User: My target is a probable uroporphyrin-III c-methyltransferase.

Target sequence: MAKVGVRVKVKRIYWPRDPDDGPWVLVERLWPRGVRRGSVDLWMKEAAPSPELRKWFSHDPSKWEEFRTRYLEELSRNPAVEELLEIARRGNVTLVYSARDEEHNGAVVLREFLEKALEG

Starting minibinder, 67 residues: QSEEEEEEFELIVESLLDEADEEGMTEEEVRAYVAWYARDQGFSPEEAKRILEEVLKRWRARKAAAQ

The predicted pose of the binder on its target:
Amino acid sequence: MAKVGVRVKVKRIYWPRDPDDGPWVLVERLWPRGVRRGSVDLWMKEAAPSPELRKWFSHDPSKWEEFRTRYLEELSRNPAVEELLEIARRGNVTLVYSARDEEHNGAVVLREFLEKALEG
Amino acid sequence: QSEEEEEEFELIVESLLDEADEEGMTEEEVRAYVAWYARDQGFSPEEAKRILEEVLKRWRARKAAAQ
Repeated sequence: MAKVGVRVKVKRIYWPRDPDDGPWVLVERLWPRGVRRGSVDLWMKEAAPSPELRKWFSHDPSKWEEFRTRYLEELSRNPAVEELLEIARRGNVTLVYSARDEEHNGAVVLREFLEKALEG
Repeated sequence: QSEEEEEEFELIVESLLDEADEEGMTEEEVRAYVAWYARDQGFSPEEAKRILEEVLKRWRARKAAAQ
């Protein structure tokens, strides 16, 4: 049966889990404050932005367009992303992030990448 | 509760330590990186100090073992 509403969600890791979230996947290299290991179904840090890119960006919205471009390029060459694509093909998945900026974070870019790959 | 806090602390310390090793950081760079992480995550100065002390302890032990 084809799954209706299969989608990639993005949530702050501190928000409540919803029944249709599917697995919660953390794609960050450093463990976030205040999070128990059991809150995260998968820790896939190999798909996170490179350490250089993450440190350079440092949540600075003025750097957003360059960060987005560079992270999309990293993802296009990153074989670790294939596992995440397979998960997303099977049902809803939720990418979780710790940043306070809900619009300018790595999970937003990763969702964009995955959604485009799932269309193709 | 206290076991969960210890598990979180270990995850934090190990993730910082692994990154410091992968990037070949100097001690000065480790200090700066942990300070950046603590600000990024909203840790108090006291919490940040505890994290740094443990990261440096383990980082120095790894460096000594690698000689």

What does the site look like?

Reply: It centres on a target loop running from R29 to R36, which offers hydrophobic side chains at L30 and W31 and backbone groups for hydrogen bonding. Nearby are the target's W43, P51, H59 and several basic residues, including R37, R54 and K55. The binder meets this surface mainly with its first two helices. Nothing here is measured in a lab: both structures and outcomes are computed predictions.

User: Does L11→W with E22→Q hurt the binder's binding?

Reply: Yes, predicted binding falls sharply. In helix 1, binder L11 rests against target W31 and R37. Tryptophan keeps those contacts and reaches target W43, but may be too bulky there. Neutral glutamine also gives up binder E22's salt bridge to target R29. Either substitution could be responsible, and neither is kept.

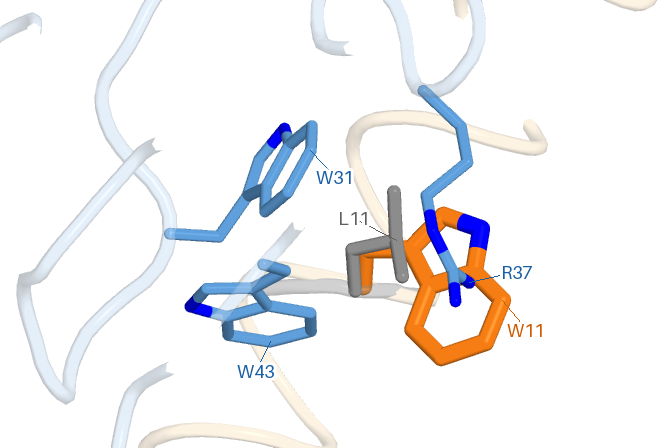
L11→W beside target W31, R37 and W43, with the old side chain gray, the new one orange and target residues blue. Each close-up shows one of several predicted models, with close polar atoms joined by dashes; the text goes by what most predictions agree on, which may be fewer bonds.

User: I'm thinking about L11→V with S15→R. Worth it?

Reply: Probably not; binding is predicted to fall a long way. Binder S15, in helix 1, hydrogen-bonds to the backbone of target W31. Arginine bonds to the backbone of target R29 instead and brings its positive charge close to target K45, which may repel it. Valine keeps the leucine's partners and adds target W43, while elsewhere the binder loses packing against target P51 and R33.

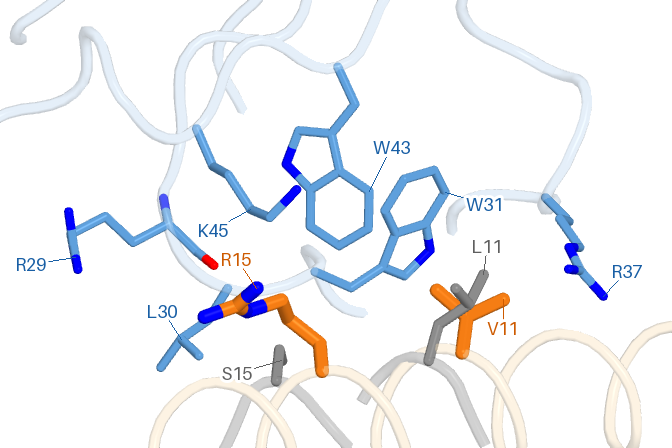
S15→R and L11→V among target R29, L30, W31, R37, W43 and K45.

User: Is the E7→N, E19→Q variant going to bind the target worse?

Reply: No, about equally, by the prediction. Binder E7 only grazes target R37, and asparagine makes no lasting contact. Further along helix 1, Q19 still leans on target P51, but the salt bridges from binder positions 19 and 22 to target R29 both disappear, suggesting that they contribute little. The starting design remains the best design so far.

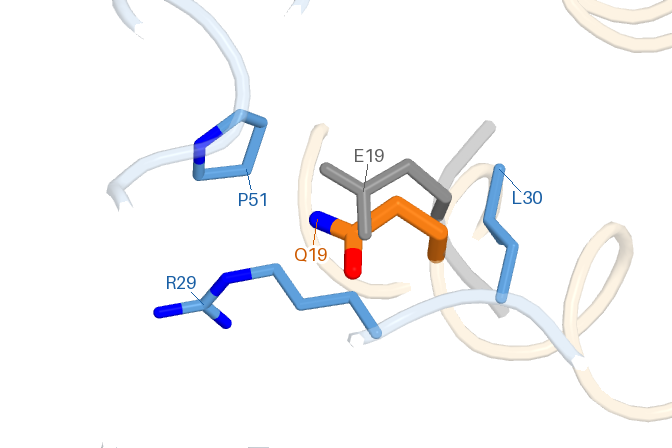
E19→Q with target R29, L30 and P51.

User: Does E23→L with F43→N hurt binding?

Reply: No, it is predicted to help. In helix 1, binder E23 lies against target P51, and leucine touches both P51 and its neighbour E52. A nonpolar side chain plausibly suits a proline ring next to an acid better than another acid does. In the binder's loop, asparagine gives up most of F43's contact with target R33, while binder Y37 gains a hydrogen bond to that arginine's backbone. The credit can't be divided, and both substitutions enter the best design so far.

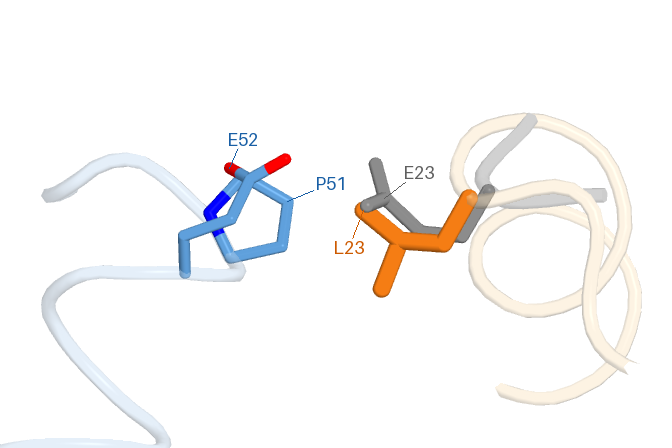
E23→L with target P51 and E52.

User: I'm considering L16→A with E22→D. Worth it?

Reply: Probably not; a large loss of binding is predicted. Binder L16, in helix 1, covers target L30, which alanine scarcely reaches. Aspartate preserves the salt bridge to target R29 and adds contact with target P51, so the lost hydrophobic packing is the likelier cause.

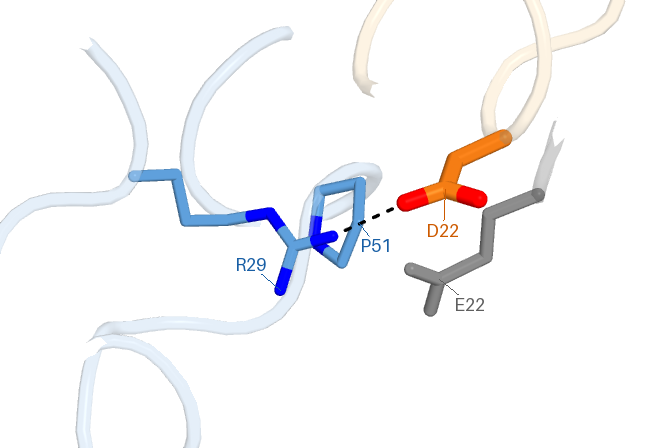
E22→D with target R29 and P51.

User: Is the E4→R, D40→I variant going to bind worse?

Reply: Yes, it is expected to bind worse. Binder E4, early in helix 1, sits against target R36, so arginine puts two positive charges together. In helix 2, binder D40 hydrogen-bonds to target H59 and has a backbone hydrogen bond with target R100, whereas isoleucine merely rests on the histidine. Both changes could contribute.

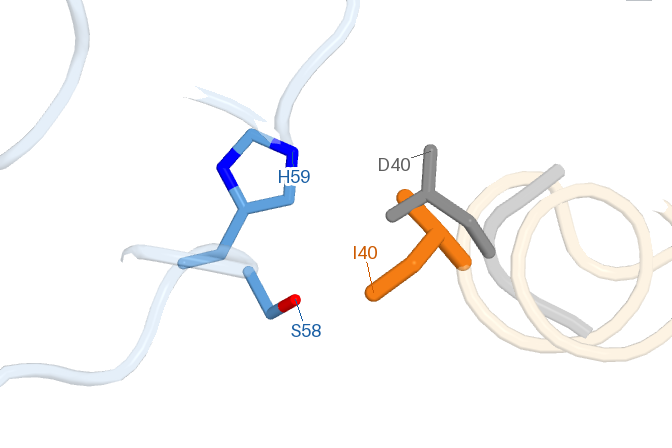
D40→I with target S58 and H59.

User: Does E4→Y with E8→W hurt binding?

Reply: Yes, it hurts modelled binding badly. Tyrosine still touches target R36 but has no negative charge to complement it. One helical turn along, tryptophan lies on target R33 and G34 without binder E8's hydrogen bond to the G34 backbone. The lost polar interactions or the bulk of two rings may be the cost.

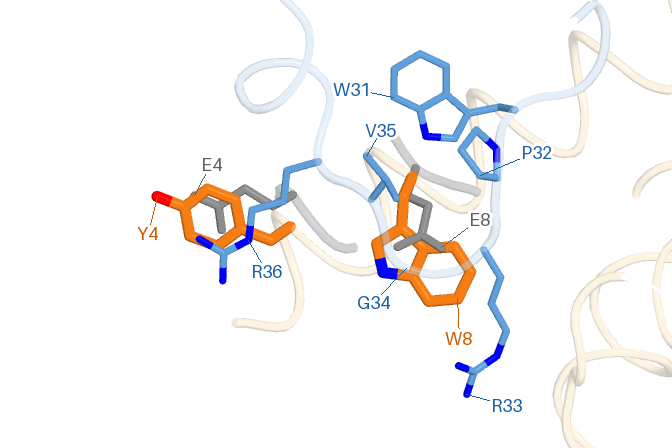
E8→W and E4→Y along the target loop from W31 to R36.

User: What about E7→G with L11→V? Worth it?

Reply: Probably not; predicted binding drops steeply. Glycine loses binder E7's contact with target R37 and may loosen helix 1. Valine touches target W31, R37 and W43, but it branches near the backbone and favors helices less than leucine does. Polar links to target R54 and S98 also vanish, perhaps because the binder shifts.

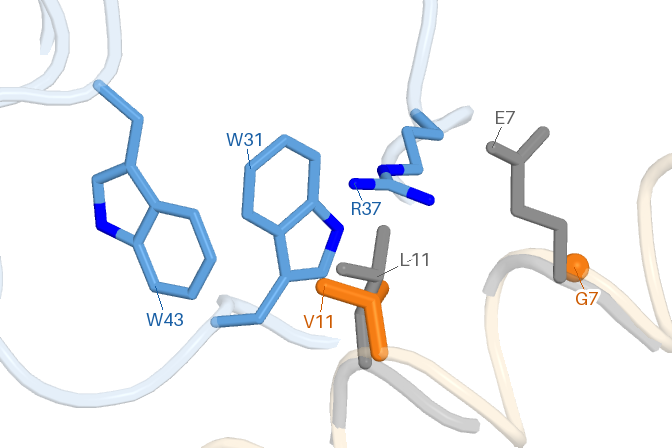
L11→V and E7→G with target W31, R37 and W43.

User: Is the E19→K, Y37→L variant going to bind worse?

Reply: Yes, far worse in the prediction. The variant has no reliable placement on the target, so only the old contacts offer clues. Binder E19 pairs with target R29 and R54, which could repel lysine. Binder Y37, in helix 2, lies on target L30 and hydrogen-bonds to the backbone of target W31 and R33, bonds a leucine side chain cannot make.

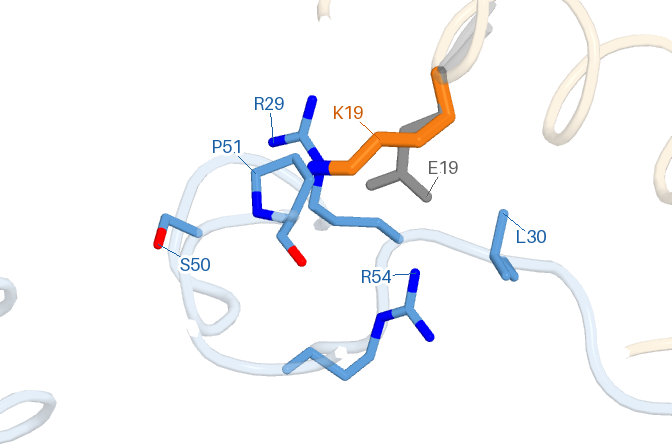
E19→K, overlaid on the earlier design's pose, with target R29, L30, S50, P51 and R54.

User: Does E19→Q with E47→D hurt binding?

Reply: No, predicted binding is essentially unchanged. Glutamine stays against target R29 and L30 without the glutamate's salt bridges. In helix 3, the shorter aspartate loses binder E47's bridge to target R33. These charge pairs look dispensable, although new contacts, including a bridge from binder D40 to target R54, may compensate. Neither substitution is carried forward.

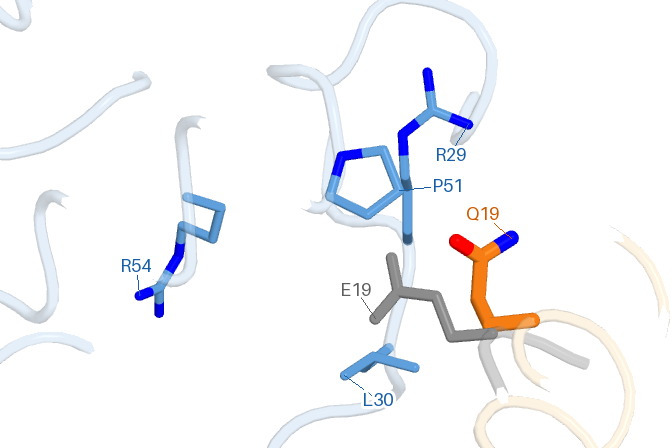
E19→Q with target R29, L30, P51 and R54.

User: I'm thinking about L11→I with Y37→L. Worth it?

Reply: Probably not; binding is computed to be much weaker. Leucine at binder position 37 still meets target L30, but the tyrosine's hydrogen bonds to the target loop are gone, a plausible reason for the drop. Isoleucine keeps target W31 and R37 as partners and adds W43, though its different branching may also matter.

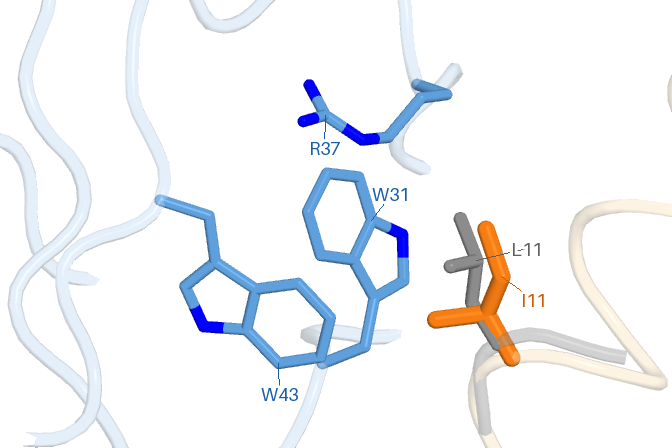
L11→I with target W31, R37 and W43.

User: Is the E8→R, L11→F variant going to bind worse?

Reply: Yes, it is predicted to bind much worse, and its placement is too uncertain to read new contacts. Arginine replaces the acid that bonds to target G34, putting positive charge beside an arginine-rich loop. Phenylalanine may fit poorly where binder L11 meets target W31 and R37.

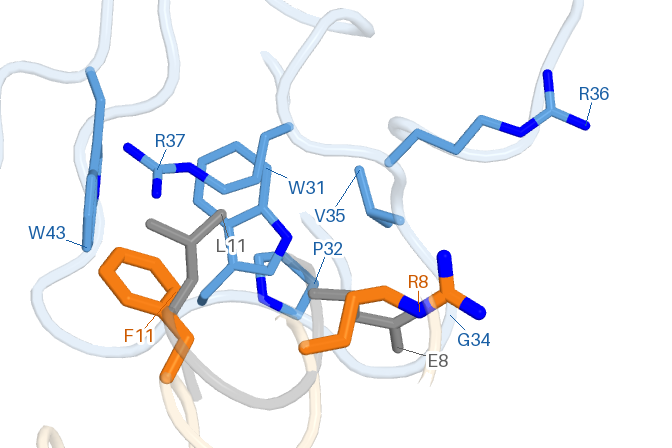
E8→R and L11→F with target W31, P32, G34, V35, R36, R37 and W43.

User: Does E8→I with E22→A hurt binding?

Reply: No, predicted binding improves. Isoleucine trades binder E8's hydrogen bond for broader packing along target G34, V35 and R36. Alanine trades the salt bridge to target R29 for contact with target P51. Binder L23 and M25 also reach target K55, and binder Y33 settles against target R54. Closer packing may outweigh the lost polar bonds, though neither substitution is tested alone. Both join E23→L and F43→N in the best design so far.

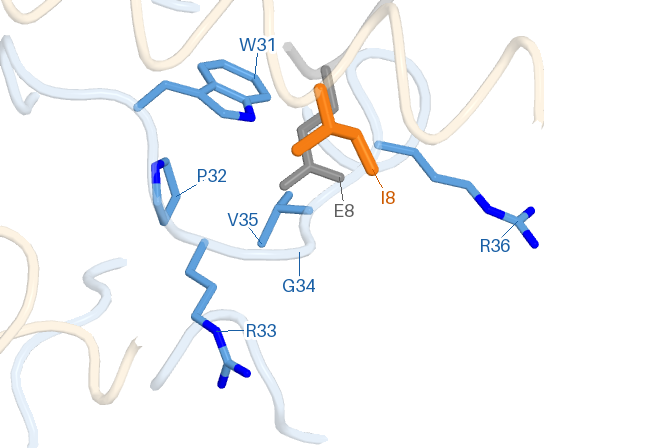
E8→I along the target loop from W31 to R36.

User: How about L11→F with E19→Y? Worth it?

Reply: Probably not; a steep fall in binding is expected. Binder E19 touches target R29, L30 and P51, while tyrosine keeps only P51. Phenylalanine adds target W43 to the leucine's contacts, but links to target E52, R54 and K55 are lost elsewhere. Two larger rings may keep helix 1 from seating closely.

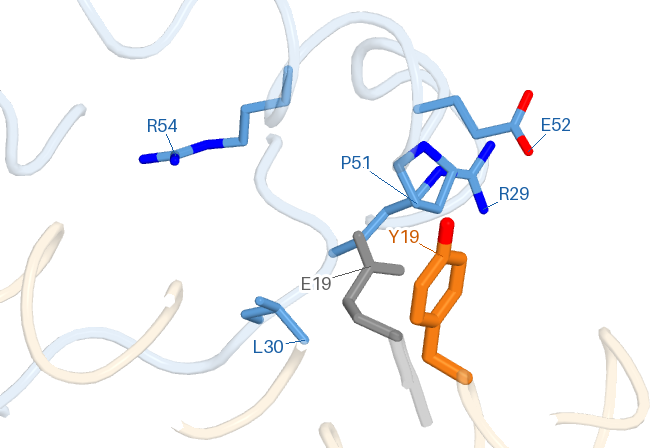
E19→Y with target R29, L30, P51, E52 and R54.

User: Is the L11→A, Y37→I variant going to bind worse?

Reply: Yes, far worse as modelled. Alanine touches target W31 but no longer reaches target R37. Isoleucine retains contact with target L30 while losing the tyrosine's hydrogen bonds to the loop backbone. Each substitution probably weakens the hold on the centre of the site.

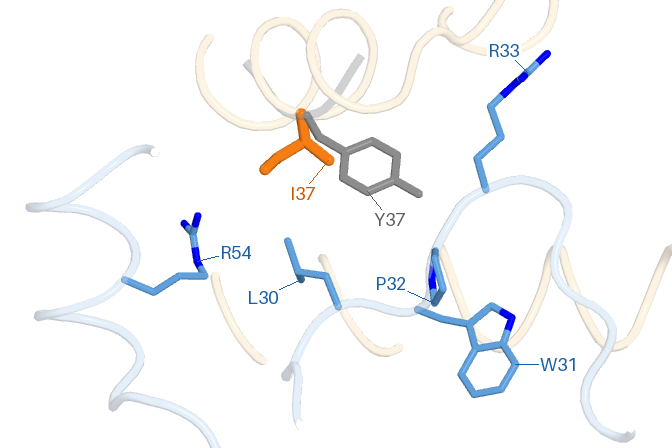
Y37→I with target L30, W31, P32, R33 and R54.

User: Does F9→L with S44→T hurt binding?

Reply: No, computed binding is essentially unchanged. Binder position 9, in helix 1, has no consistent target contact with either side chain. Binder S44, in a loop, has none either, and threonine only brushes target R33. Both seem peripheral, and neither substitution is kept.

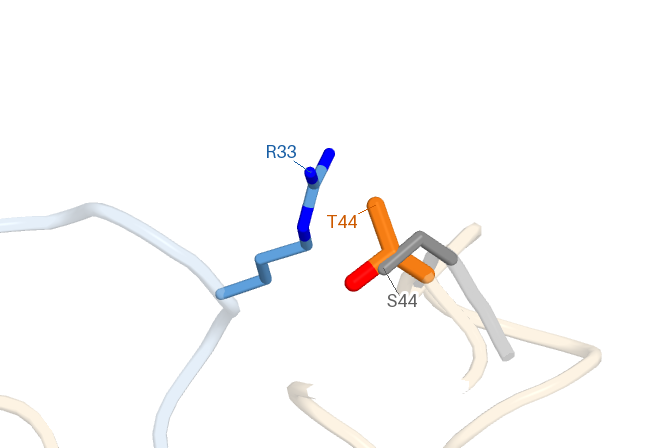
S44→T with target R33.

User: I'm thinking about E19→M with D40→N. Worth it?

Reply: Not for binding; no real change is expected. Methionine keeps binder E19's packing against target R29, L30 and P51 and adds R54, suggesting that a flexible chain matters more here than negative charge. Asparagine loses the hydrogen bond to target H59 but retains the backbone bond with target R100. The best design so far stands.

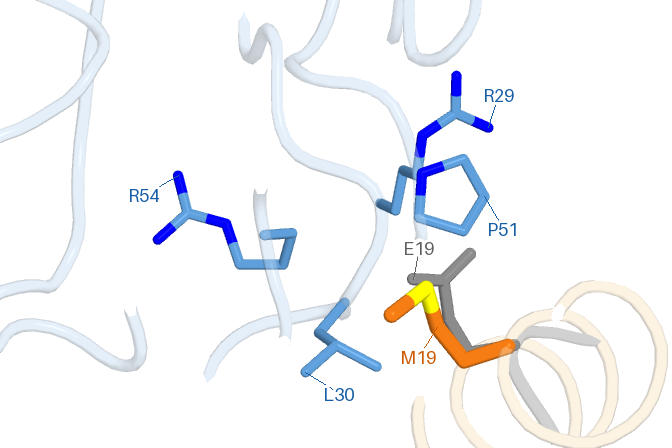
E19→M with target R29, L30, P51 and R54.

User: Which design is best overall?

Reply: The one carrying E8→I, E22→A, E23→L and F43→N. It is predicted to bind better than the start, with a confidently modelled interface.

Final sequence: QSEEEEEIFELIVESLLDEADALGMTEEEVRAYVAWYARDQGNSPEEAKRILEEVLKRWRARKAAAQ

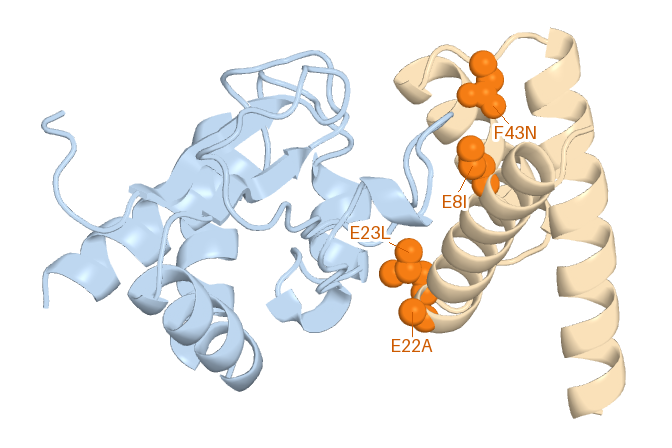
The whole final complex, with the target pale blue, the binder pale orange and side chains that differ from the start as orange spheres.

User: What does this target want from a binder?

Reply: The predictions favor a close fit around target L30 and W31: hydrophobic side chains at binder L11, I12 and L16, with small, polar S15 and aromatic Y37 hydrogen-bonding to the target's backbone. Every design that replaces binder L11, S15, L16 or Y37 fares far worse, though always with a second substitution. Contacts alone don't explain the apparent preference for leucine at position 11. Binder Y33, W36, D40 and Q41 extend the interface toward target R54, H59 and S98.

Around that core, the favored design has aliphatic residues at binder positions 8, 22 and 23, facing target G34 to R36 and the P51 patch, and keeps binder E4 beside target R36. Binder position 19 tolerates glutamine or methionine, position 40 tolerates asparagine, and salt bridges to target R29 appear optional. The predictions argue against positive charges near the target's basic residues, large rings on the contacting face of helix 1, and trimming the hydrophobic core.